The target is adenosylcobinamide kinase from Eubacteriales, an enzyme of cobalamin biosynthesis, and the sequence used may cover just one domain. The site spans a helix, several strands and their neighbouring loops, mixing hydrophobic side chains with charged ones.

Target sequence: MILVIGARASGKLDYVKSLGYSDTDIANGVLDGRKVVYNLQNVVFRDPENAPNLLDELLQKEVVVCDEVGSGVIPLERGERLAREAAGRLCIQLAKRASRVVRLVCGLATIIKE

Starting minibinder, 78 residues: GKLTRKQVGEAIEGLGFFIYLVADDGFSKKAIDRIIKNEAETYDRVIENMEDFSEEEVEYVRKILQDALDEMEDIKNQ

This is the structural model for those sequences.
């Protein structure tokens, strides 16, 4: 499984397409039978408490793509903070098990692990 | 390409997430060394593409990026 991380609009989708995936391979913000999960943070945000239970299914994907939902301005609402923390913790577990981790920074792809 | 303030700002905000990922025990010292080198090359490219930023803004961003590299170096040596 390849993990692709980066800030919003950092070029993650273009990177996935450069690997040979088409739009029909890509599940956007949902977790289903498709090969690529894009916008993983949106799946997590719908039910943050369930995020750890997604790990085994995500590890069977070819590519998993997540925004860097980092430590910007702390949200006033507890629900948003918990959701961001859940996405971060899930991505750490994915990175441990991934065969490759790629980070997109301002359109530039950096290999973190391979 | 020529970067906007929004692109640079979002990249900076994402550093916290990335540093926590690097701080996890899933990376060897050798792997962290490679990460630091690759990120430093990418950060040089970011600075090169900040043509519309003032010298003060460029130096502010450069300091933030260097602090991130230094923090990863500290993680490697723990």
């Amino acid at each position: 499984m390849i993990l692709v991380i980066g800030a919003r609009a950092s070029g993650k989708l273009d990177y996935v397409k450069s690997l040979g995936y088409s739009d029909t391979d890509i599940a956007n913000g949902v977790l289903d039978g498709r090969k690529v999960v894009y916008n993983l943070q949106n799946v997590v945000f719908r039910d943050p408490e369930n995020a750890p239970n997604l790990l085994d299914e995500l590890l069977q994907k070819e590519v998993v793509v997540c925004d860097e939902v980092g430590s910007g301005v702390i949200p006033l609402e507890r629900g948003e903070r918990l959701a961001r923390e859940a996405a971060g913790r899930l991505c750490i577990q994915l990175a441990k098990r991934a065969s490759r981790v790629v980070r997109l920074v301002c359109g530039l792809a950096t290999i973190i692990k391979e | 390409g020529k970067l906007t303030r929004k692109q640079v700002g979002e990249a900076i905000e994402g550093l916290g997430f990335f540093i926590y990922l690097v701080a996890d025990d899933g990376f060897s010292k050798k792997a962290i060394d490679r990460i630091i080198k690759n990120e430093a090359e990418t950060y040089d490219r970011v600075i090169e593409n900040m043509e519309d930023f003032s010298e003060e803004e460029v130096e502010y961003v450069r300091k933030i990026l260097q602090d991130a590299l230094d923090e990863m170096e500290d993680i490697k040596n723990q």

All structures and binding effects here are predictions, and experiments might show something different.

From the binder's first helix, Phe17, Phe18 and Leu21 reach target Val69, Ile112 and Ala95, respectively. A loop carrying Phe27 leads into the second helix, which lies along the target from Arg103 to Ile112. Mutations always refer to the binder, and each variant is built on and compared with the template, the best design so far.

The first variant is p.Leu3Asp + p.Leu15Gln. Leu3, in the opening loop, rests on target Cys106, while Leu15 in the first helix grazes target Arg103. Grafting the pair onto the template greatly loosens its predicted grip. No reliable bound arrangement emerges. Losing a hydrophobic contact or destabilizing the helix could be responsible, but the two mutations cannot be separated here.

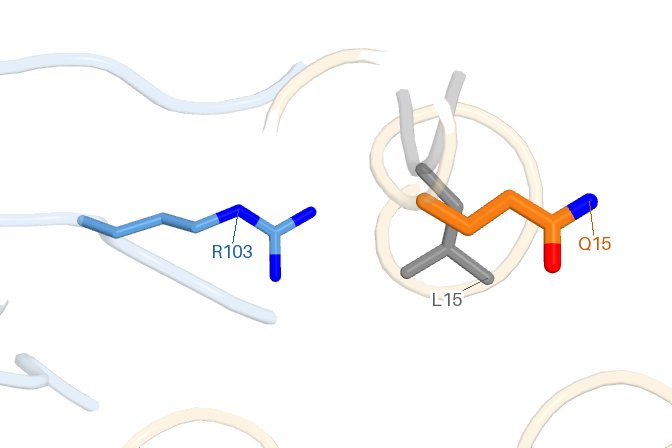
p.Leu15Gln near target Arg103, overlaid on the template's pose, with the old side chain gray, the new one orange and the target blue. In every panel, a dashed line is a polar contact in that particular model; the text goes by what most predictions agree on, which may be fewer bonds.

p.Leu3Glu changes only the leucine that meets target Cys106. Predicted binding after this mutation is weaker, and the binder cannot be placed with confidence. Both acidic replacements fit the idea that this spot prefers a nonpolar partner.

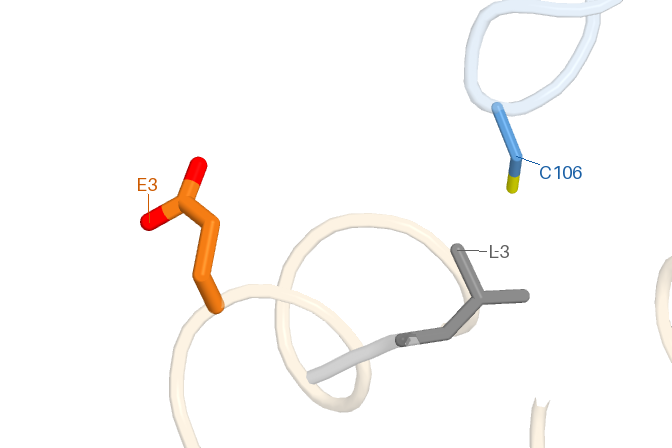
p.Leu3Glu beside target Cys106, overlaid on the template's pose.

In p.Phe17Asn + p.Glu39Ile, the first mutation removes a ring lying against target Glu68, Val69, Gly88 and Cys91, and the other removes a second-helix salt bridge to target Arg103. Against the template, this variant is predicted to bind far more weakly. Its placement is uncertain, and either the lost ring or the lost charge pair could account for the drop.

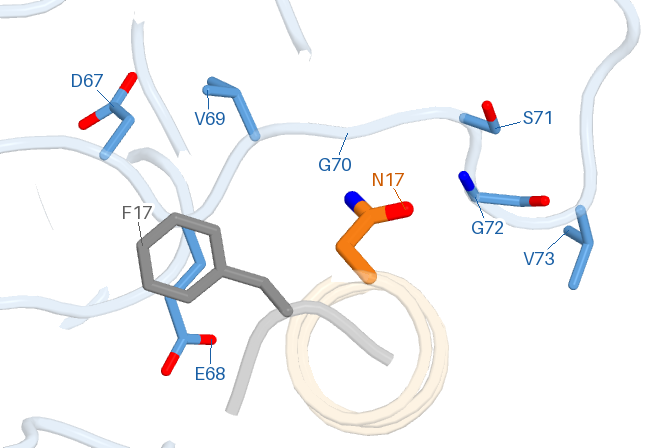
p.Phe17Asn with the target stretch from Asp67 to Val73.

p.Phe17Tyr adds a hydroxyl to that same ring between target Val69 and Cys91. The predicted outcome is a loss of affinity. Tyrosine keeps target Glu68, Val69 and Gly88 but loses Cys91, and binder Leu21 comes away from target Ala95. The hydroxyl probably fits poorly and nudges the helix out of position.

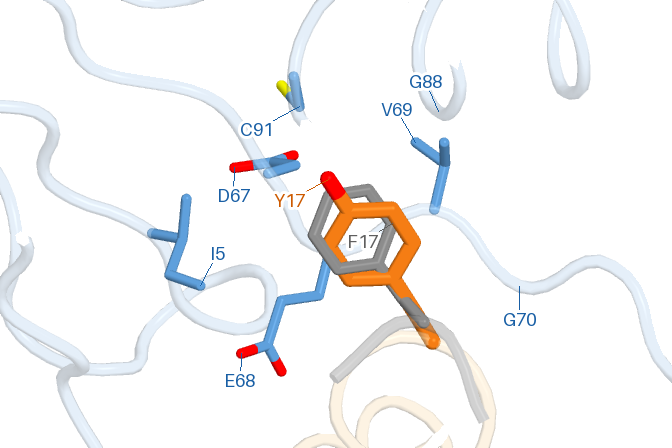
p.Phe17Tyr among target Glu68, Val69, Gly88 and Cys91.

p.Ala31Arg replaces a second-helix alanine that has no lasting contact with the target. In a word, the prediction is better. Arginine hydrogen-bonds to the backbone of target Glu114, while binder Leu21 gains target Ile92 and binder Glu39 gains a hydrogen bond to target Thr110. The long, positive side chain likely helps by reaching the end of the target chain, and this variant becomes the template.

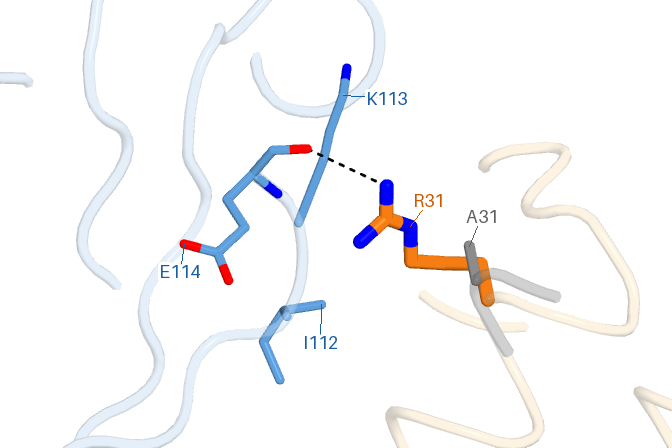
p.Ala31Arg with target Ile112, Lys113 and Glu114.

p.Phe27Gln alters the loop residue that covers target Ile112 and Lys113. Putting it on the template sharply weakens the modelled hold. Glutamine finds no stable partner, binder Leu21 loses target Ile92, and binder Arg31 sits near the like charge of target Lys113. The ring appears to anchor the loop through nonpolar surface that an amide cannot supply.

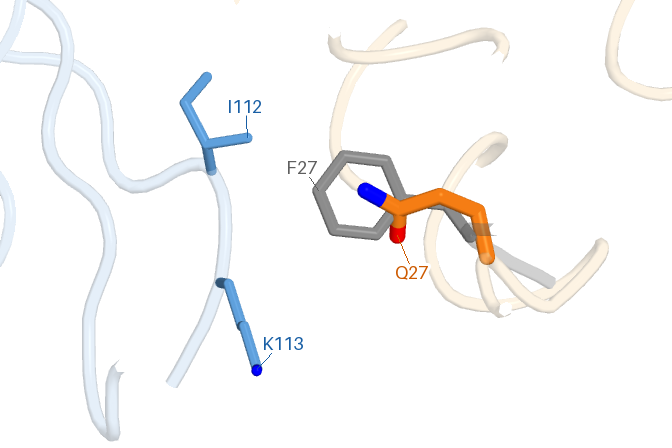
p.Phe27Gln beside target Ile112 and Lys113.

Next is p.Ala11Tyr + p.Asp25Tyr. Ala11 in the first helix lightly brushes target Ala7, Arg103, Val105 and Cys106; Asp25 in the loop leans on target Ala95 and hydrogen-bonds to the backbone of target Lys96. Computed binding after these mutations is much weaker, with no trustworthy complex. Both positions lie close to the target, so either tyrosine may simply be too large.

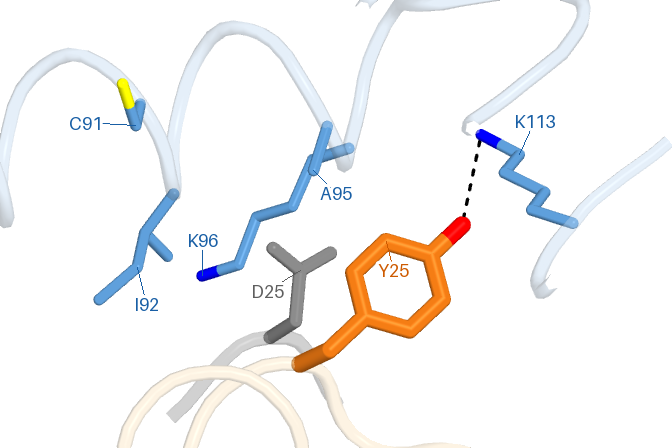
p.Asp25Tyr with target Ile92, Ala95 and Lys96.

p.Ile35Pro replaces a second-helix residue that sits against target Ile112. Compared with the template, the variant is expected to bind far more weakly. Proline still touches Ile112, and binder Phe27 picks up target Ala95 and Val101. However, binder Asp25 and Glu39 lose their hydrogen bonds to the target, and binder Arg31 approaches the positive target Lys113. Proline lacks a backbone amide hydrogen and probably distorts the helix.

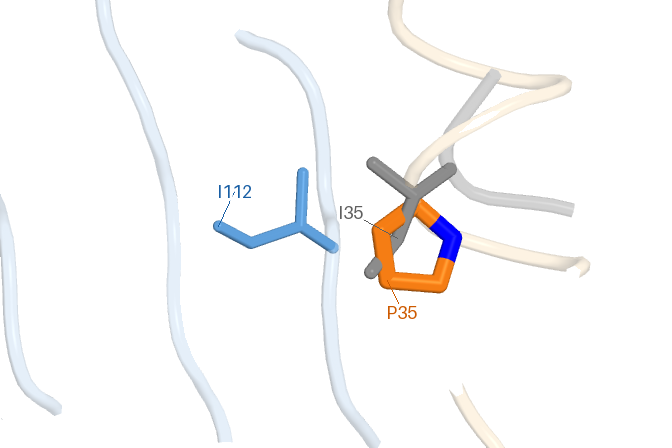
p.Ile35Pro next to target Ile112.

p.Thr42Lys changes a second-helix threonine that nestles against target Val105 and Leu108 and hydrogen-bonds to target Thr110. The predicted result is a large loss of affinity. No dependable binding geometry remains, plausibly because a long, charged side chain is ill suited to this snug, largely nonpolar patch.

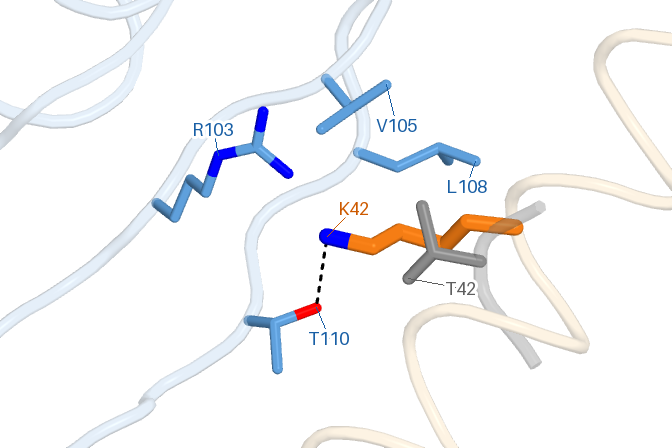
p.Thr42Lys among target Arg103, Val105, Leu108 and Thr110.

p.Tyr20Asp removes a first-helix ring that lies on target Ile92. Put briefly, predicted binding is far better. Aspartate only skims Ile92, binder Asp25 now packs against target Lys96, and binder Glu39 gives up its packing on target Thr110. These contacts do not explain so large a gain, though the tyrosine may have crowded the target helix. The variant becomes the template.

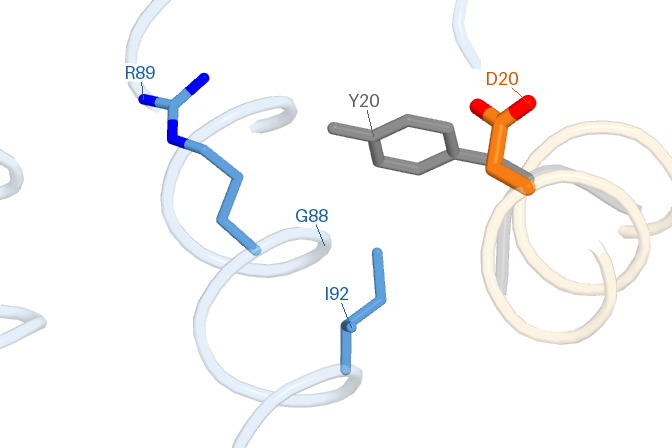
p.Tyr20Asp with target Gly88, Arg89 and Ile92.

p.Phe18Gln replaces a first-helix ring that now contacts target Ile5, Arg103 and Ile112. Introducing it greatly loosens the template's computed grip and leaves the binder's position unresolved. Phenylalanine likely shields a nonpolar patch on the target strands that polar glutamine covers poorly.

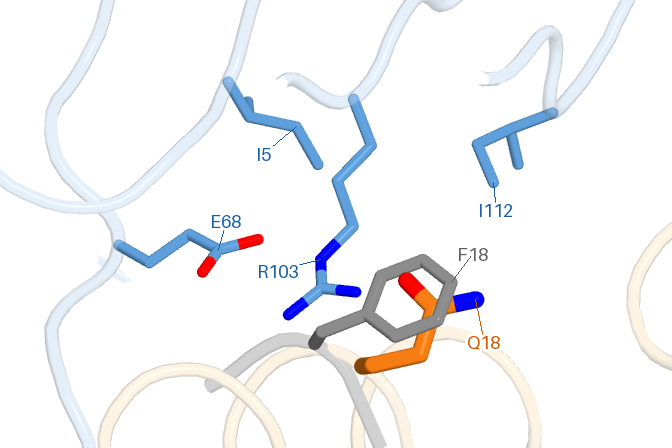
p.Phe18Gln among target Ile5, Glu68, Arg103 and Ile112.

p.Asp24Asn + p.Asp25Ala neutralizes two acids where the first helix meets the loop. Asp24 rests on target Ile92, and Asp25 on target Ala95 and Lys96. Predicted binding after the pair is stronger. Asn24 keeps Ile92, Ala25 lightly touches all three target residues, and binder Arg31 settles against target Lys113. Having less charge beside a hydrophobic surface may help, although neither mutation is tested alone. Both enter the template.

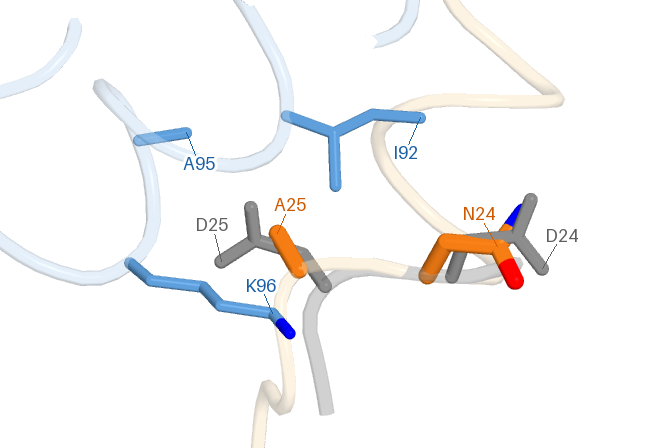
p.Asp24Asn + p.Asp25Ala with target Ile92, Ala95 and Lys96.

In p.Asn24Glu + p.Glu41Ser, the outgoing asparagine touches target Ile92, whereas Glu41 in the second helix has no regular target partner. Variant and template are predicted to bind about equally. Glu24 still meets Ile92 and Ser41 stays out of contact, suggesting that both positions are tolerant, unless their effects cancel. The template stays as it is.

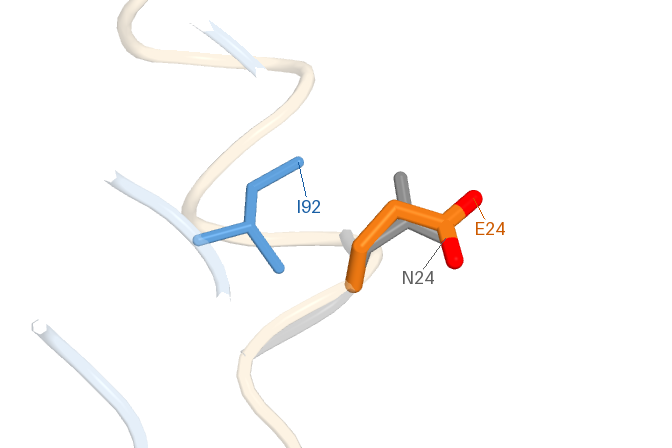
p.Asn24Glu beside target Ile92.

p.Leu21Arg changes the first-helix leucine seated on target Cys91, Ile92 and Ala95. The computed outcome is a steep loss of affinity. Arginine keeps Cys91 and Ile92 and trades Ala95 for target Ile5, while binder Phe17 and Glu39 add contacts with target Ala87 and Thr110, respectively. The cost of burying a charge probably outweighs the added packing.

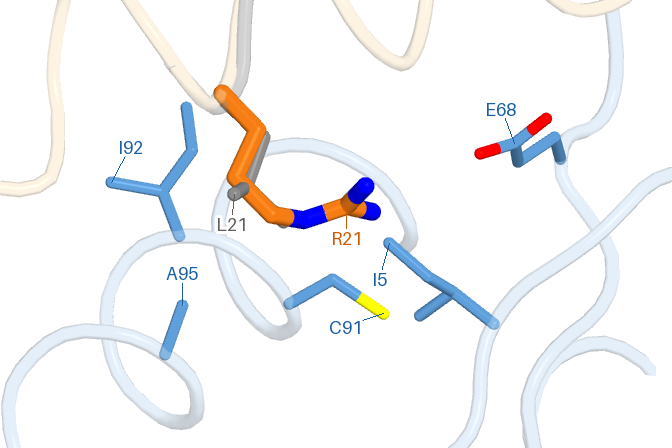
p.Leu21Arg among target Ile5, Cys91, Ile92 and Ala95.

p.Leu15Trp + p.Ala25Val enlarges two residues with only glancing contacts, Leu15 to target Arg103 and Ala25 to target Ile92, Ala95 and Lys96. In a word, the prediction is worse. Valine packs more fully on its three neighbours, but tryptophan makes no consistent target contact. Binder Glu39 gains target Thr110, and binder Arg31 loses target Lys113. Added bulk at either position might shift the binder, but the contacts do not identify the cause.

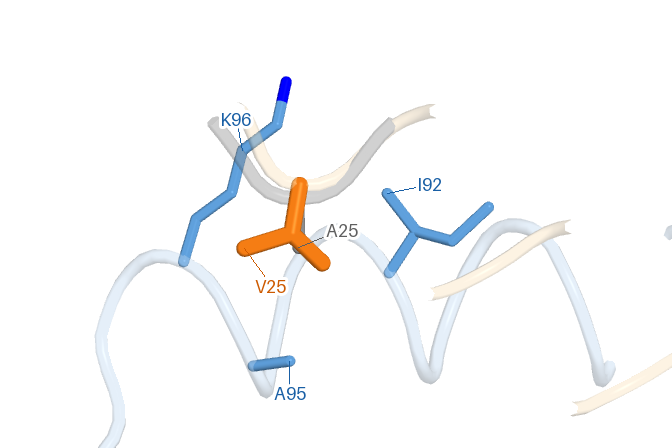
p.Ala25Val with target Ile92, Ala95 and Lys96.

In p.Glu13Asp + p.Thr42Ile, first-helix Glu13 just reaches target Gly70 and Gly72, and Thr42 engages target Val105, Leu108 and Thr110. Grafting the pair onto the template leaves its predicted grip about the same. Asp13 remains peripheral. Ile42 preserves the packing on Val105 and Leu108 without the bond to Thr110, and binder Asn38 loses its hydrogen bond to the backbone of target Ile111. A compact, branched shape may therefore matter more at position 42 than a hydroxyl. Neither mutation is kept.

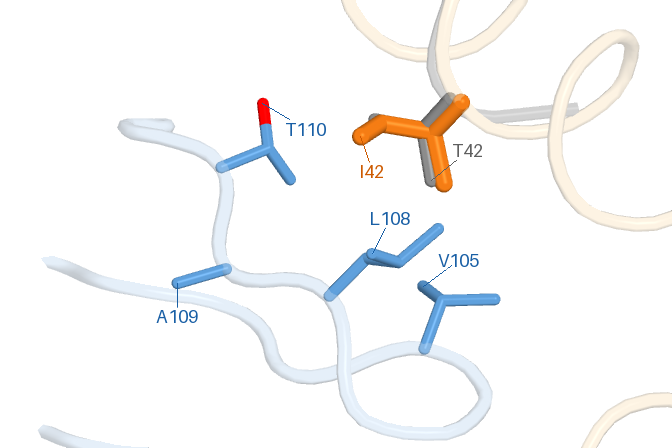
p.Thr42Ile with target Val105, Leu108, Ala109 and Thr110.

The best design overall carries p.Tyr20Asp + p.Asp24Asn + p.Asp25Ala + p.Ala31Arg. It is predicted to bind far better than the start, and its interface is modelled with confidence.

Final sequence: GKLTRKQVGEAIEGLGFFIDLVANAGFSKKRIDRIIKNEAETYDRVIENMEDFSEEEVEYVRKILQDALDEMEDIKNQ

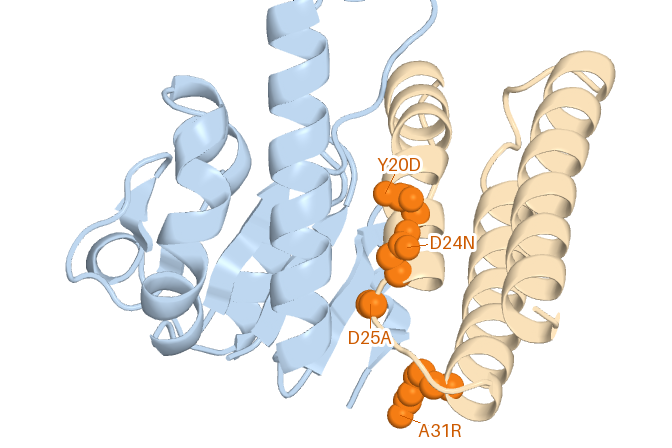
The final complex, with the target pale blue, the binder pale orange and the side chains that differ from the start as orange spheres.

For this target, the predictions favor a hydrophobic core of binder Phe17 against target Val69 and Cys91, binder Phe18 and Phe27 around target Ile112, and binder Leu21 on the target helix. They also favor Leu3 beside target Cys106, a helix-compatible residue such as isoleucine at 35, and threonine or apparently isoleucine at 42. Binder Glu10 and Glu39 form salt bridges with target Arg8 and Arg103, though their individual value is untested.

Around that core, the preferred binder has arginine at 31, aspartate rather than tyrosine at 20, and alanine at 25 together with asparagine or glutamate at 24. The predictions argue against polar or charged replacements in the core, even a hydroxyl on Phe17, and against acids at 3, lysine at 42 and proline at 35. Extra bulk at 11, 15 or 25 is also suspect, although that evidence comes only from paired mutations.